Biochemist: Which surface of the target does the binder cover?

Structural biologist: A patch where a helix meets neighbouring strands, on a winged helix-turn-helix domain-containing protein from an unclassified Nostoc. The binder is a nanobody. All structures and outcomes here are model predictions, untested by experiment.

Biochemist: The target sequence is: MSWSLLQQNRKEKALLLESEQKRLQLVLLELIEQNAGRITVLQLAKKAEISTQLAKQYLDEKAKELNANFEVNEEGNVLYHFS

The starting nanobody is: QVQLVETGGGLVQPGGSLRLSCTASGFTISNYDMTWYRQAPGKQRELVAVISGFAGITNYTDSVRGRFTISRDNTKNMVYLQMNSLKPEDTAVYYCNVHSSSSWGQGTQVTVSS

Predicted complex (target, then binder):
Amino acid sequence: MSWSLLQQNRKEKALLLESEQKRLQLVLLELIEQNAGRITVLQLAKKAEISTQLAKQYLDEKAKELNANFEVNEEGNVLYHFS
Amino acid sequence: QVQLVETGGGLVQPGGSLRLSCTASGFTISNYDMTWYRQAPGKQRELVAVISGFAGITNYTDSVRGRFTISRDNTKNMVYLQMNSLKPEDTAVYYCNVHSSSSWGQGTQVTVSS
Repeated sequence: MSWSLLQQNRKEKALLLESEQKRLQLVLLELIEQNAGRITVLQLAKKAEISTQLAKQYLDEKAKELNANFEVNEEGNVLYHFS
Repeated sequence: QVQLVETGGGLVQPGGSLRLSCTASGFTISNYDMTWYRQAPGKQRELVAVISGFAGITNYTDSVRGRFTISRDNTKNMVYLQMNSLKPEDTAVYYCNVHSSSSWGQGTQVTVSS
């Protein structure tokens, strides 16, 4: 693979990651609005069409960034509360 | 074999402190949400504290907020519960668990009595 093709691949990969991050953020903001800020991992995984593992990591990191709460309800289910 | 072993319980006077430890073996706690539960005689097991697996975000049941602190050390594969300003109502067997697991260890007894 030539040197210029490798650089093209890096640029295309970076754009896809940026595009994916924008998409995930839009989905999260819609879920926040629709659920009064209370989001489950399954809701994000389903709406964003990503694995539950990736959804869990994304939500956990975004909750830290946005100073949200990490909650467990009476049934033991995990919930993120964005205010 | 997957195991979680709780230690550090004991008898303490009201207002005292204890630090509970949870040692995990057979798996790595990294990226798992970890919890402390407690069960008093004649009562159902209740959540005490939780710490998230990636960002380390913590939360607590209202009765212990401000008095208890959950923490983790992924390099030692351990979870801790620092319990301050202990009250008789905190008397219970305390259990560490991986969140969503139905498998429980023996727990460690905490008794707060004068």

Numbering each chain sequentially, without an antibody scheme, what touches what?

Structural biologist: The binder's CDR2 loop lies across both elements. Its Ser52, Phe54 and Ala55 gather around Asp60 on the target helix, while Val50, Ile57 and Asn59 meet the strand residue Phe70. Elsewhere, CDR1's Asp33 forms a salt bridge with target Lys56, framework Leu47 touches Val72, and CDR3's His99 sits against Val72, Gly76 and Val78.

Biochemist: What does p.Ser52Lys/p.Phe54Met do in CDR2?

Structural biologist: Predicted affinity decreases sharply. Binder Ser52 hydrogen-bonds to target Asp60 and touches Phe70, while Phe54 rests against Lys56, Gln57 and Asp60. The variant has no reliable placement. Lysine may be too long, or methionine a poor substitute for a flat ring, but the pair cannot be separated.

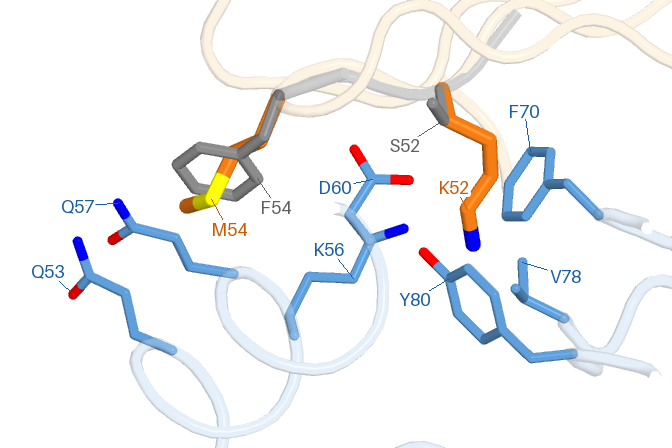
p.Ser52Lys/p.Phe54Met overlaid on the earlier pose near target Lys56, Asp60 and Phe70, with old side chains gray, new ones orange and target residues blue. The close-ups each come from a single predicted structure, whose polar contacts are dashed; the text follows the consensus of the predictions, so the two can differ.

Biochemist: And p.Val50Leu, at the beginning of that loop?

Structural biologist: It comes out far behind in the prediction. Valine nestles against target Phe70 and Val72, whereas leucine yields no convincing complex. Both are hydrophobic, so the extra length probably crowds a snug fit.

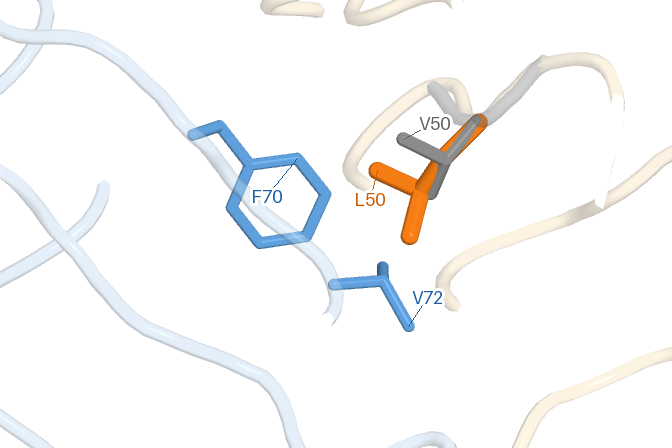
p.Val50Leu overlaid on the earlier pose beside target Phe70 and Val72.

Biochemist: How about p.Gly53His/p.Ile57Arg, both in CDR2?

Structural biologist: Predicted binding is much weaker, and the binding mode becomes uncertain. Binder Gly53 only grazes target Asp60, but Ile57 fits against Ala63, Lys64 and Phe70. Arginine would bring positive charge to a largely nonpolar spot beside a lysine, and histidine could strain the loop. Either might be responsible.

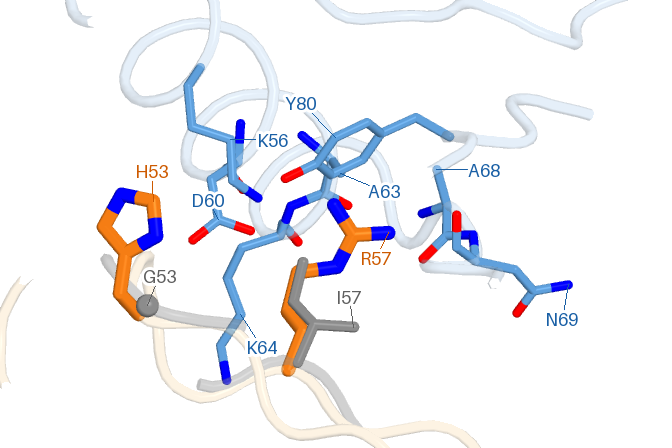
p.Gly53His/p.Ile57Arg overlaid on the earlier pose near target Asp60, Ala63 and Lys64.

Biochemist: What happens with p.Ile57Leu?

Structural biologist: Predicted affinity increases, making this design the running best. Leucine keeps the contacts with target Ala63, Lys64 and Phe70 and also reaches Tyr80. It has the same atoms as isoleucine but branches farther from the backbone, which seems to suit this space between helix and strands.

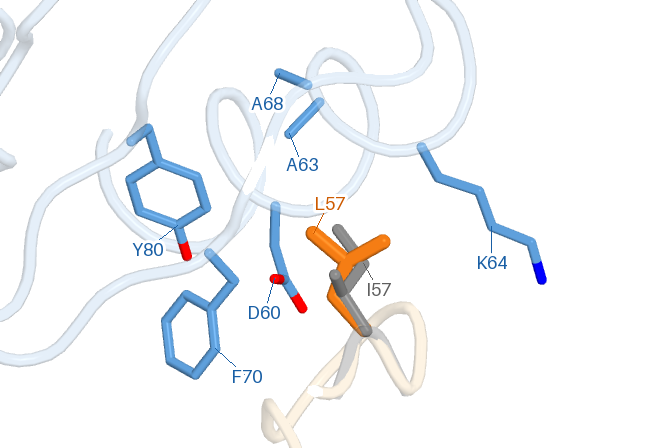
p.Ile57Leu among target Ala63, Lys64, Phe70 and Tyr80.

Biochemist: With Leu57 in place, what about p.Ala55Asp/p.Gly56Ser in the same loop?

Structural biologist: That design underperforms heavily in silico. Binder Ala55 touches target Asp60 and Lys64, with a backbone hydrogen bond to Asp60, and Gly56 just brushes Asp60. No dependable pose emerges for the variant. The new aspartate may be repelled by Asp60, though losing glycine's flexibility could also matter.

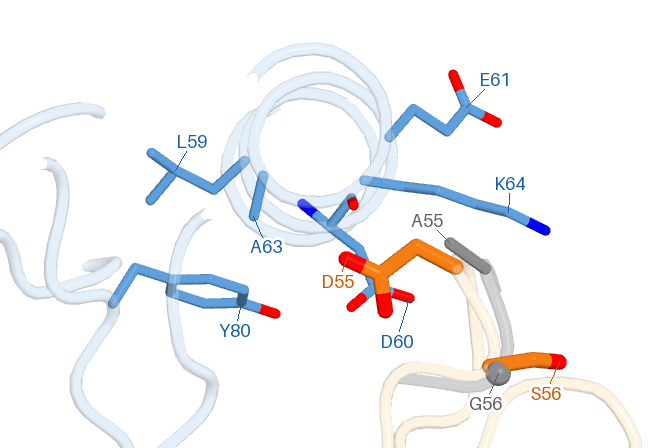
p.Ala55Asp/p.Gly56Ser overlaid on the earlier pose near target Asp60, Glu61 and Lys64.

Biochemist: How does p.Leu57Val fare?

Structural biologist: It falls far behind the running best in the prediction. Valine still meets target Ala63, Lys64 and Phe70 but loses Tyr80, and binder Ala55 picks up a contact with Glu61. The shorter side chain presumably leaves the space underfilled.

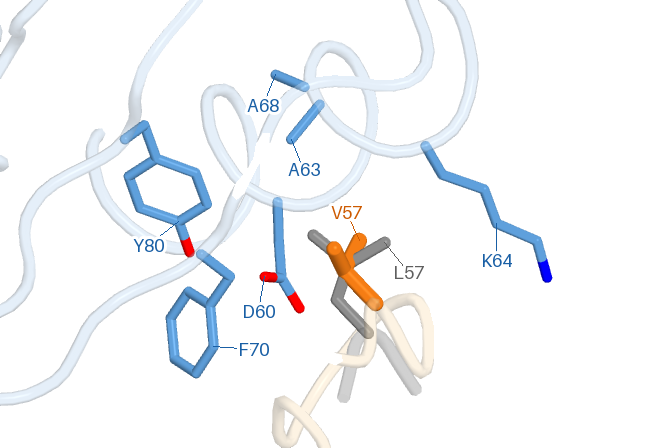
p.Leu57Val with target Ala63, Lys64, Phe70 and Tyr80.

Biochemist: And p.Ser52Gln on its own?

Structural biologist: There is a large decrease in predicted affinity. The variant cannot be positioned with confidence. Glutamine can donate hydrogen bonds too, but it is probably too long to fit where serine reaches target Asp60 and Phe70.

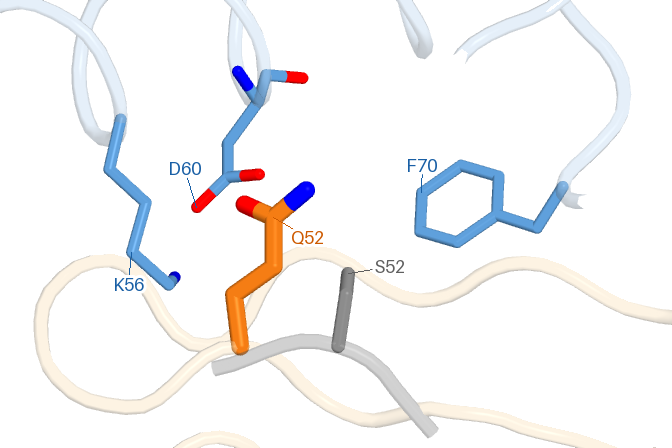
p.Ser52Gln near target Lys56, Asp60 and Phe70.

Biochemist: What about p.Ser52Arg?

Structural biologist: Predicted binding is again much weaker, with no trustworthy pose. Arginine could in principle replace serine's hydrogen bond to target Asp60 with a salt bridge. Yet every longer residue tried here fares poorly, suggesting that room matters more than complementary charge.

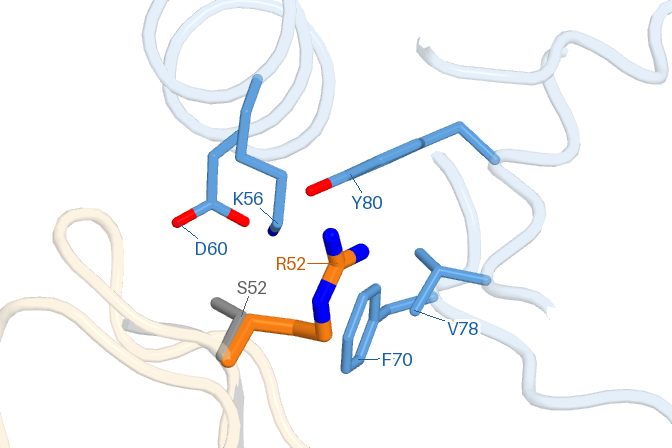
p.Ser52Arg overlaid on the earlier pose near target Lys56, Asp60 and Phe70.

Biochemist: What comes of p.Gly53Ser/p.His99Asp, spanning CDR2 and CDR3?

Structural biologist: The design underperforms in silico, and the nanobody sits differently. Binder His99 lies against target Val72 and Gly76 and hydrogen-bonds to the Gly76 backbone; Asp99 instead forms a salt bridge with Lys13. Ser53 has no consistent contact, where glycine skims Asp60. The new ion pair apparently does not compensate for the rearrangement, which either substitution could drive.

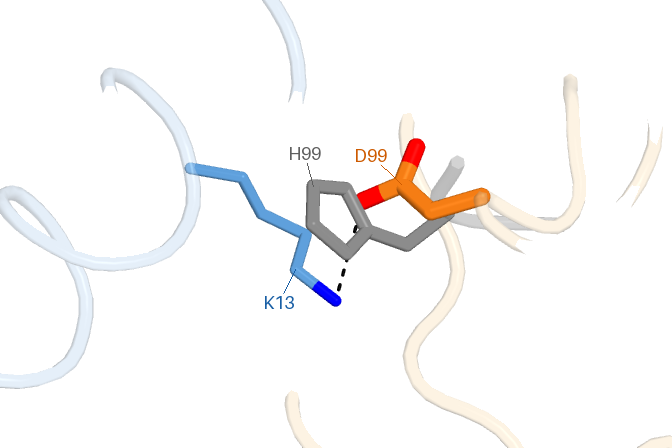
p.His99Asp beside target Lys13, with the old binder overlaid on the new pose.

Biochemist: And p.Asn59Tyr, at the far end of CDR2?

Structural biologist: It comes out ahead in the prediction, so Tyr59 joins Leu57 in the running best. Asparagine hydrogen-bonds to the backbone of target Phe70. Tyrosine gives that up and lies along Phe70, Glu71 and Val72. Covering the strand with a broad ring seems to be worth more than that polar contact.

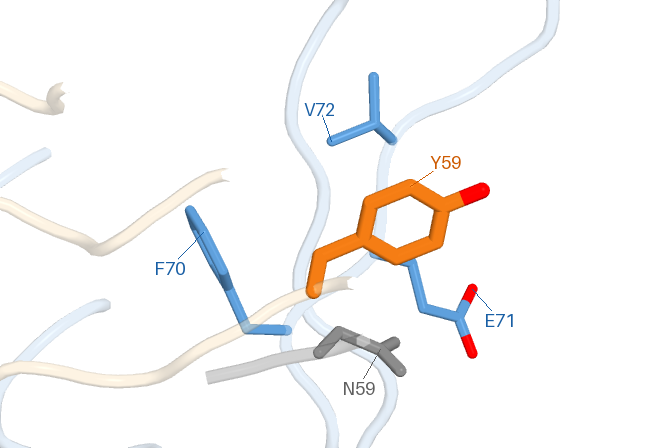
p.Asn59Tyr along target Phe70, Glu71 and Val72.

Biochemist: What does p.Tyr59Ile do there?

Structural biologist: Predicted affinity decreases steeply, and the model finds no settled arrangement. Isoleucine offers neither tyrosine's flat face for target Phe70, Glu71 and Val72 nor asparagine's hydrogen bond, so hydrophobicity alone appears insufficient.

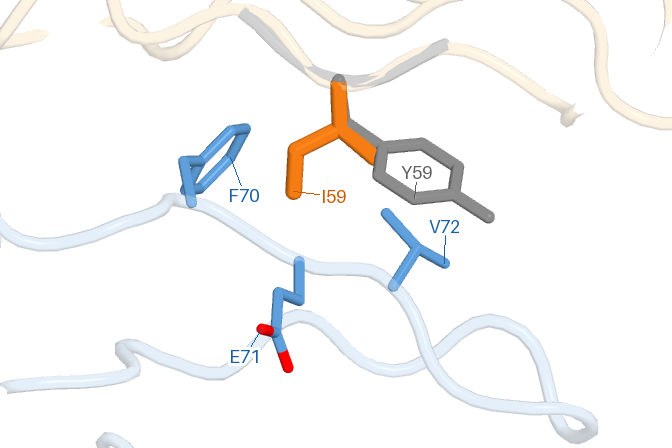
p.Tyr59Ile overlaid on the earlier pose beside target Phe70, Glu71 and Val72.

Biochemist: How about p.Leu57Ile, now that Tyr59 is present?

Structural biologist: The reversal underperforms by a wide margin in silico. Isoleucine retains target Ala63, Lys64 and Phe70 and adds Asp60, but loses Tyr80. This supports a preference for leucine's shape, although the contacts do not explain why the gap is larger than before.

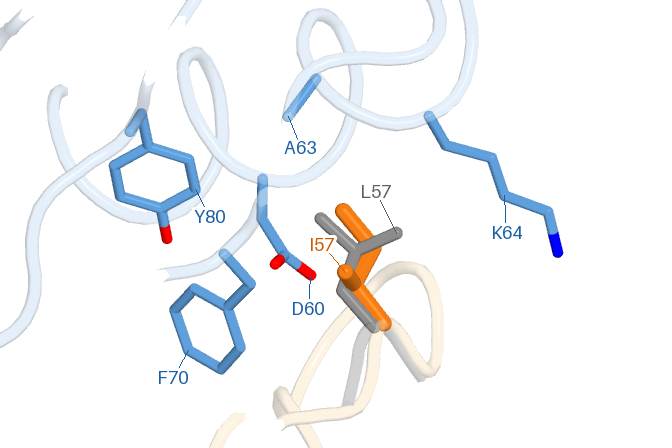
p.Leu57Ile among target Asp60, Ala63, Lys64, Phe70 and Tyr80.

Biochemist: And p.Ala55Pro, within CDR2?

Structural biologist: Predicted binding is far weaker, with the placement unresolved. Alanine touches target Asp60 and Lys64 and hydrogen-bonds to Asp60 through its backbone. Proline has no amide hydrogen to donate and restricts the backbone, so it probably disrupts the loop's grip on that carboxylate.

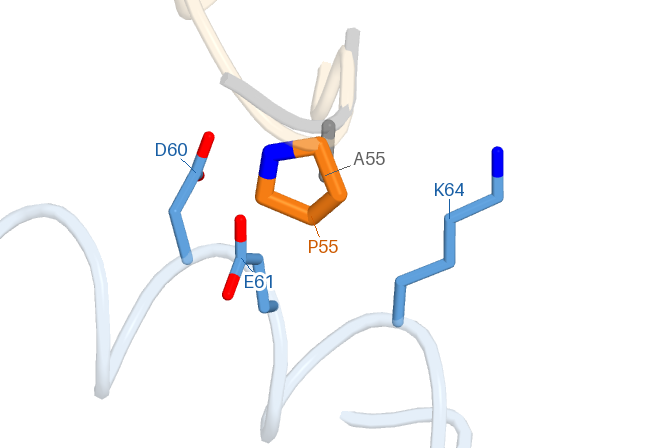
p.Ala55Pro overlaid on the earlier pose near target Asp60, Glu61 and Lys64.

Biochemist: What about p.Phe54Ser/p.Thr58Tyr in that loop?

Structural biologist: The pair lands well behind in the prediction and gives no credible pose. Serine is too small to cover target Lys56, Gln57 and Asp60 as binder Phe54 does. That is a plausible cause, but Thr58 lightly touches Phe70, and a bulky tyrosine there could interfere as well.

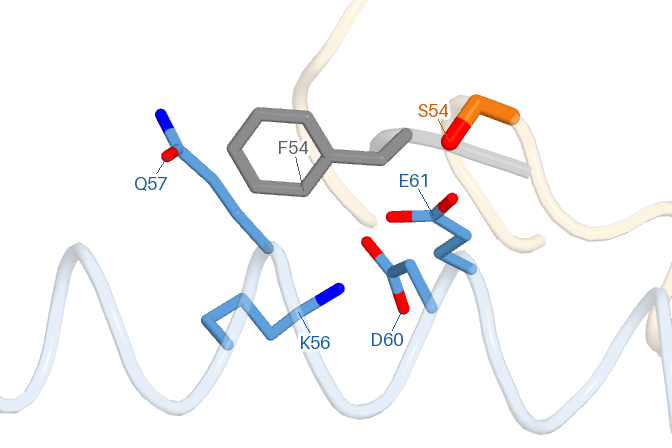
p.Phe54Ser near target Lys56, Gln57, Asp60 and Glu61.

Biochemist: And p.Phe54Arg alone?

Structural biologist: Predicted affinity decreases greatly. Arginine makes no lasting contact with the target, despite the acidic residues nearby. Binder Ser52 and Ala55 also lose their hydrogen bonds to Asp60, and Leu57 loses Lys64, although His99 gains Val78. The phenyl ring seems to hold the surrounding loop against the helix.

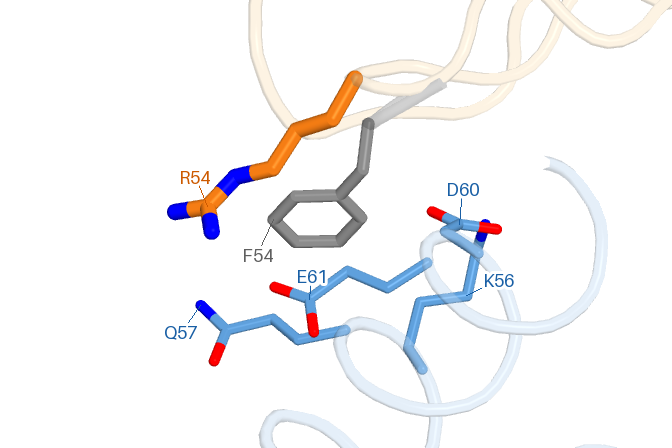
p.Phe54Arg near target Lys56, Gln57, Asp60 and Glu61.

Biochemist: What does p.Asn31Gly/p.Ser100Asn do, in CDR1 and CDR3?

Structural biologist: It outperforms the running best in silico, and both substitutions are carried forward. Binder position 31 has no persistent target contact before or after. Ser100 has none either, but Asn100 hydrogen-bonds to the backbone of target Gly76. The longer amide may help by reaching this turn between strands, though an indirect effect of Gly31 cannot be excluded.

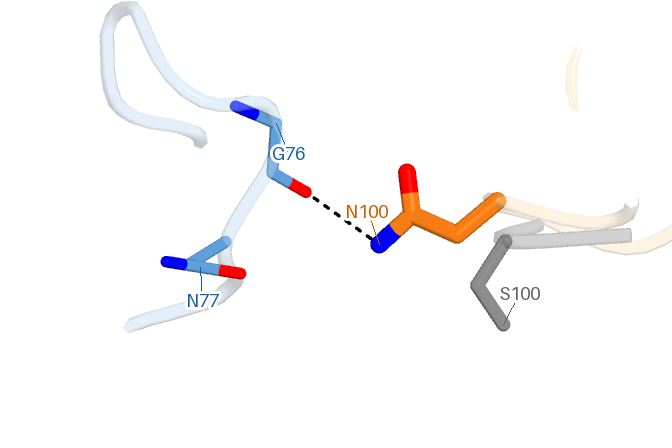
p.Ser100Asn beside target Gly76 and Asn77.

Biochemist: How does p.Leu57Phe fare on that background?

Structural biologist: Predicted binding is much weaker. Phenylalanine keeps target Ala63, Lys64, Phe70 and Tyr80 and adds Asp60, so lost contacts cannot explain the result. Reaching Tyr80 is evidently not enough; the rigid ring may fit poorly where leucine sits comfortably.

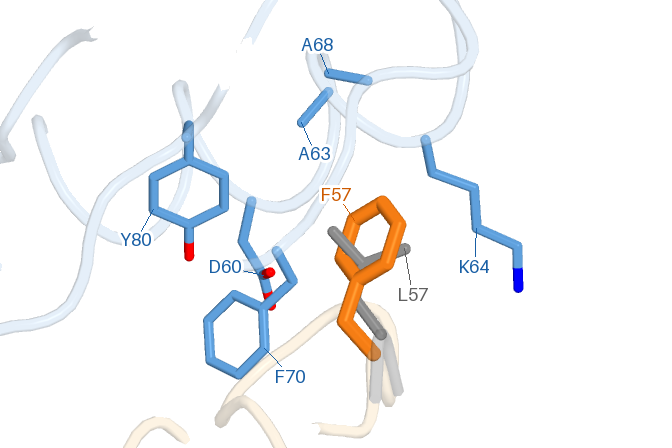
p.Leu57Phe among target Asp60, Ala63, Lys64, Phe70 and Tyr80.

Biochemist: Which design is best overall?

Structural biologist: The one carrying p.Asn31Gly/p.Ile57Leu/p.Asn59Tyr/p.Ser100Asn. It comes out far ahead of the starting nanobody in the prediction, with a confidently modelled interface.

Its sequence is: QVQLVETGGGLVQPGGSLRLSCTASGFTISGYDMTWYRQAPGKQRELVAVISGFAGLTYYTDSVRGRFTISRDNTKNMVYLQMNSLKPEDTAVYYCNVHNSSSWGQGTQVTVSS

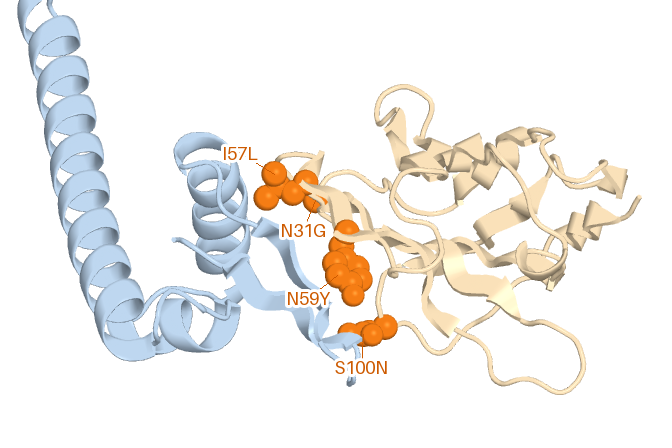
The whole final complex, with the target pale blue, the binder pale orange and side chains that differ from the start as orange spheres.

Biochemist: So what does this target want from a binder?

Structural biologist: The predictions favor a closely fitted CDR2. At the target helix, that means a small hydrogen-bonding Ser52, an aromatic Phe54 and a compact Ala55 with its backbone amide available, all gathered around Asp60. Toward the strands, they favor a short hydrophobic Val50 against Phe70 and Val72, Leu57 between Ala63, Lys64, Phe70 and Tyr80, and the ring of Tyr59 along Phe70 to Val72.

At the edges, the best design keeps binder Asp33 paired with target Lys56, while His99 and Asn100 hydrogen-bond to the Gly76 backbone, though none of these is varied alone.

The predictions argue against longer side chains at binder positions 50 and 52, proline at 55, isoleucine at 59, and valine, isoleucine or phenylalanine in place of Leu57. They also disfavor arginine at 52 or 54, however inviting target Asp60 looks. On this surface, shape appears to count for more than added charge or bulk.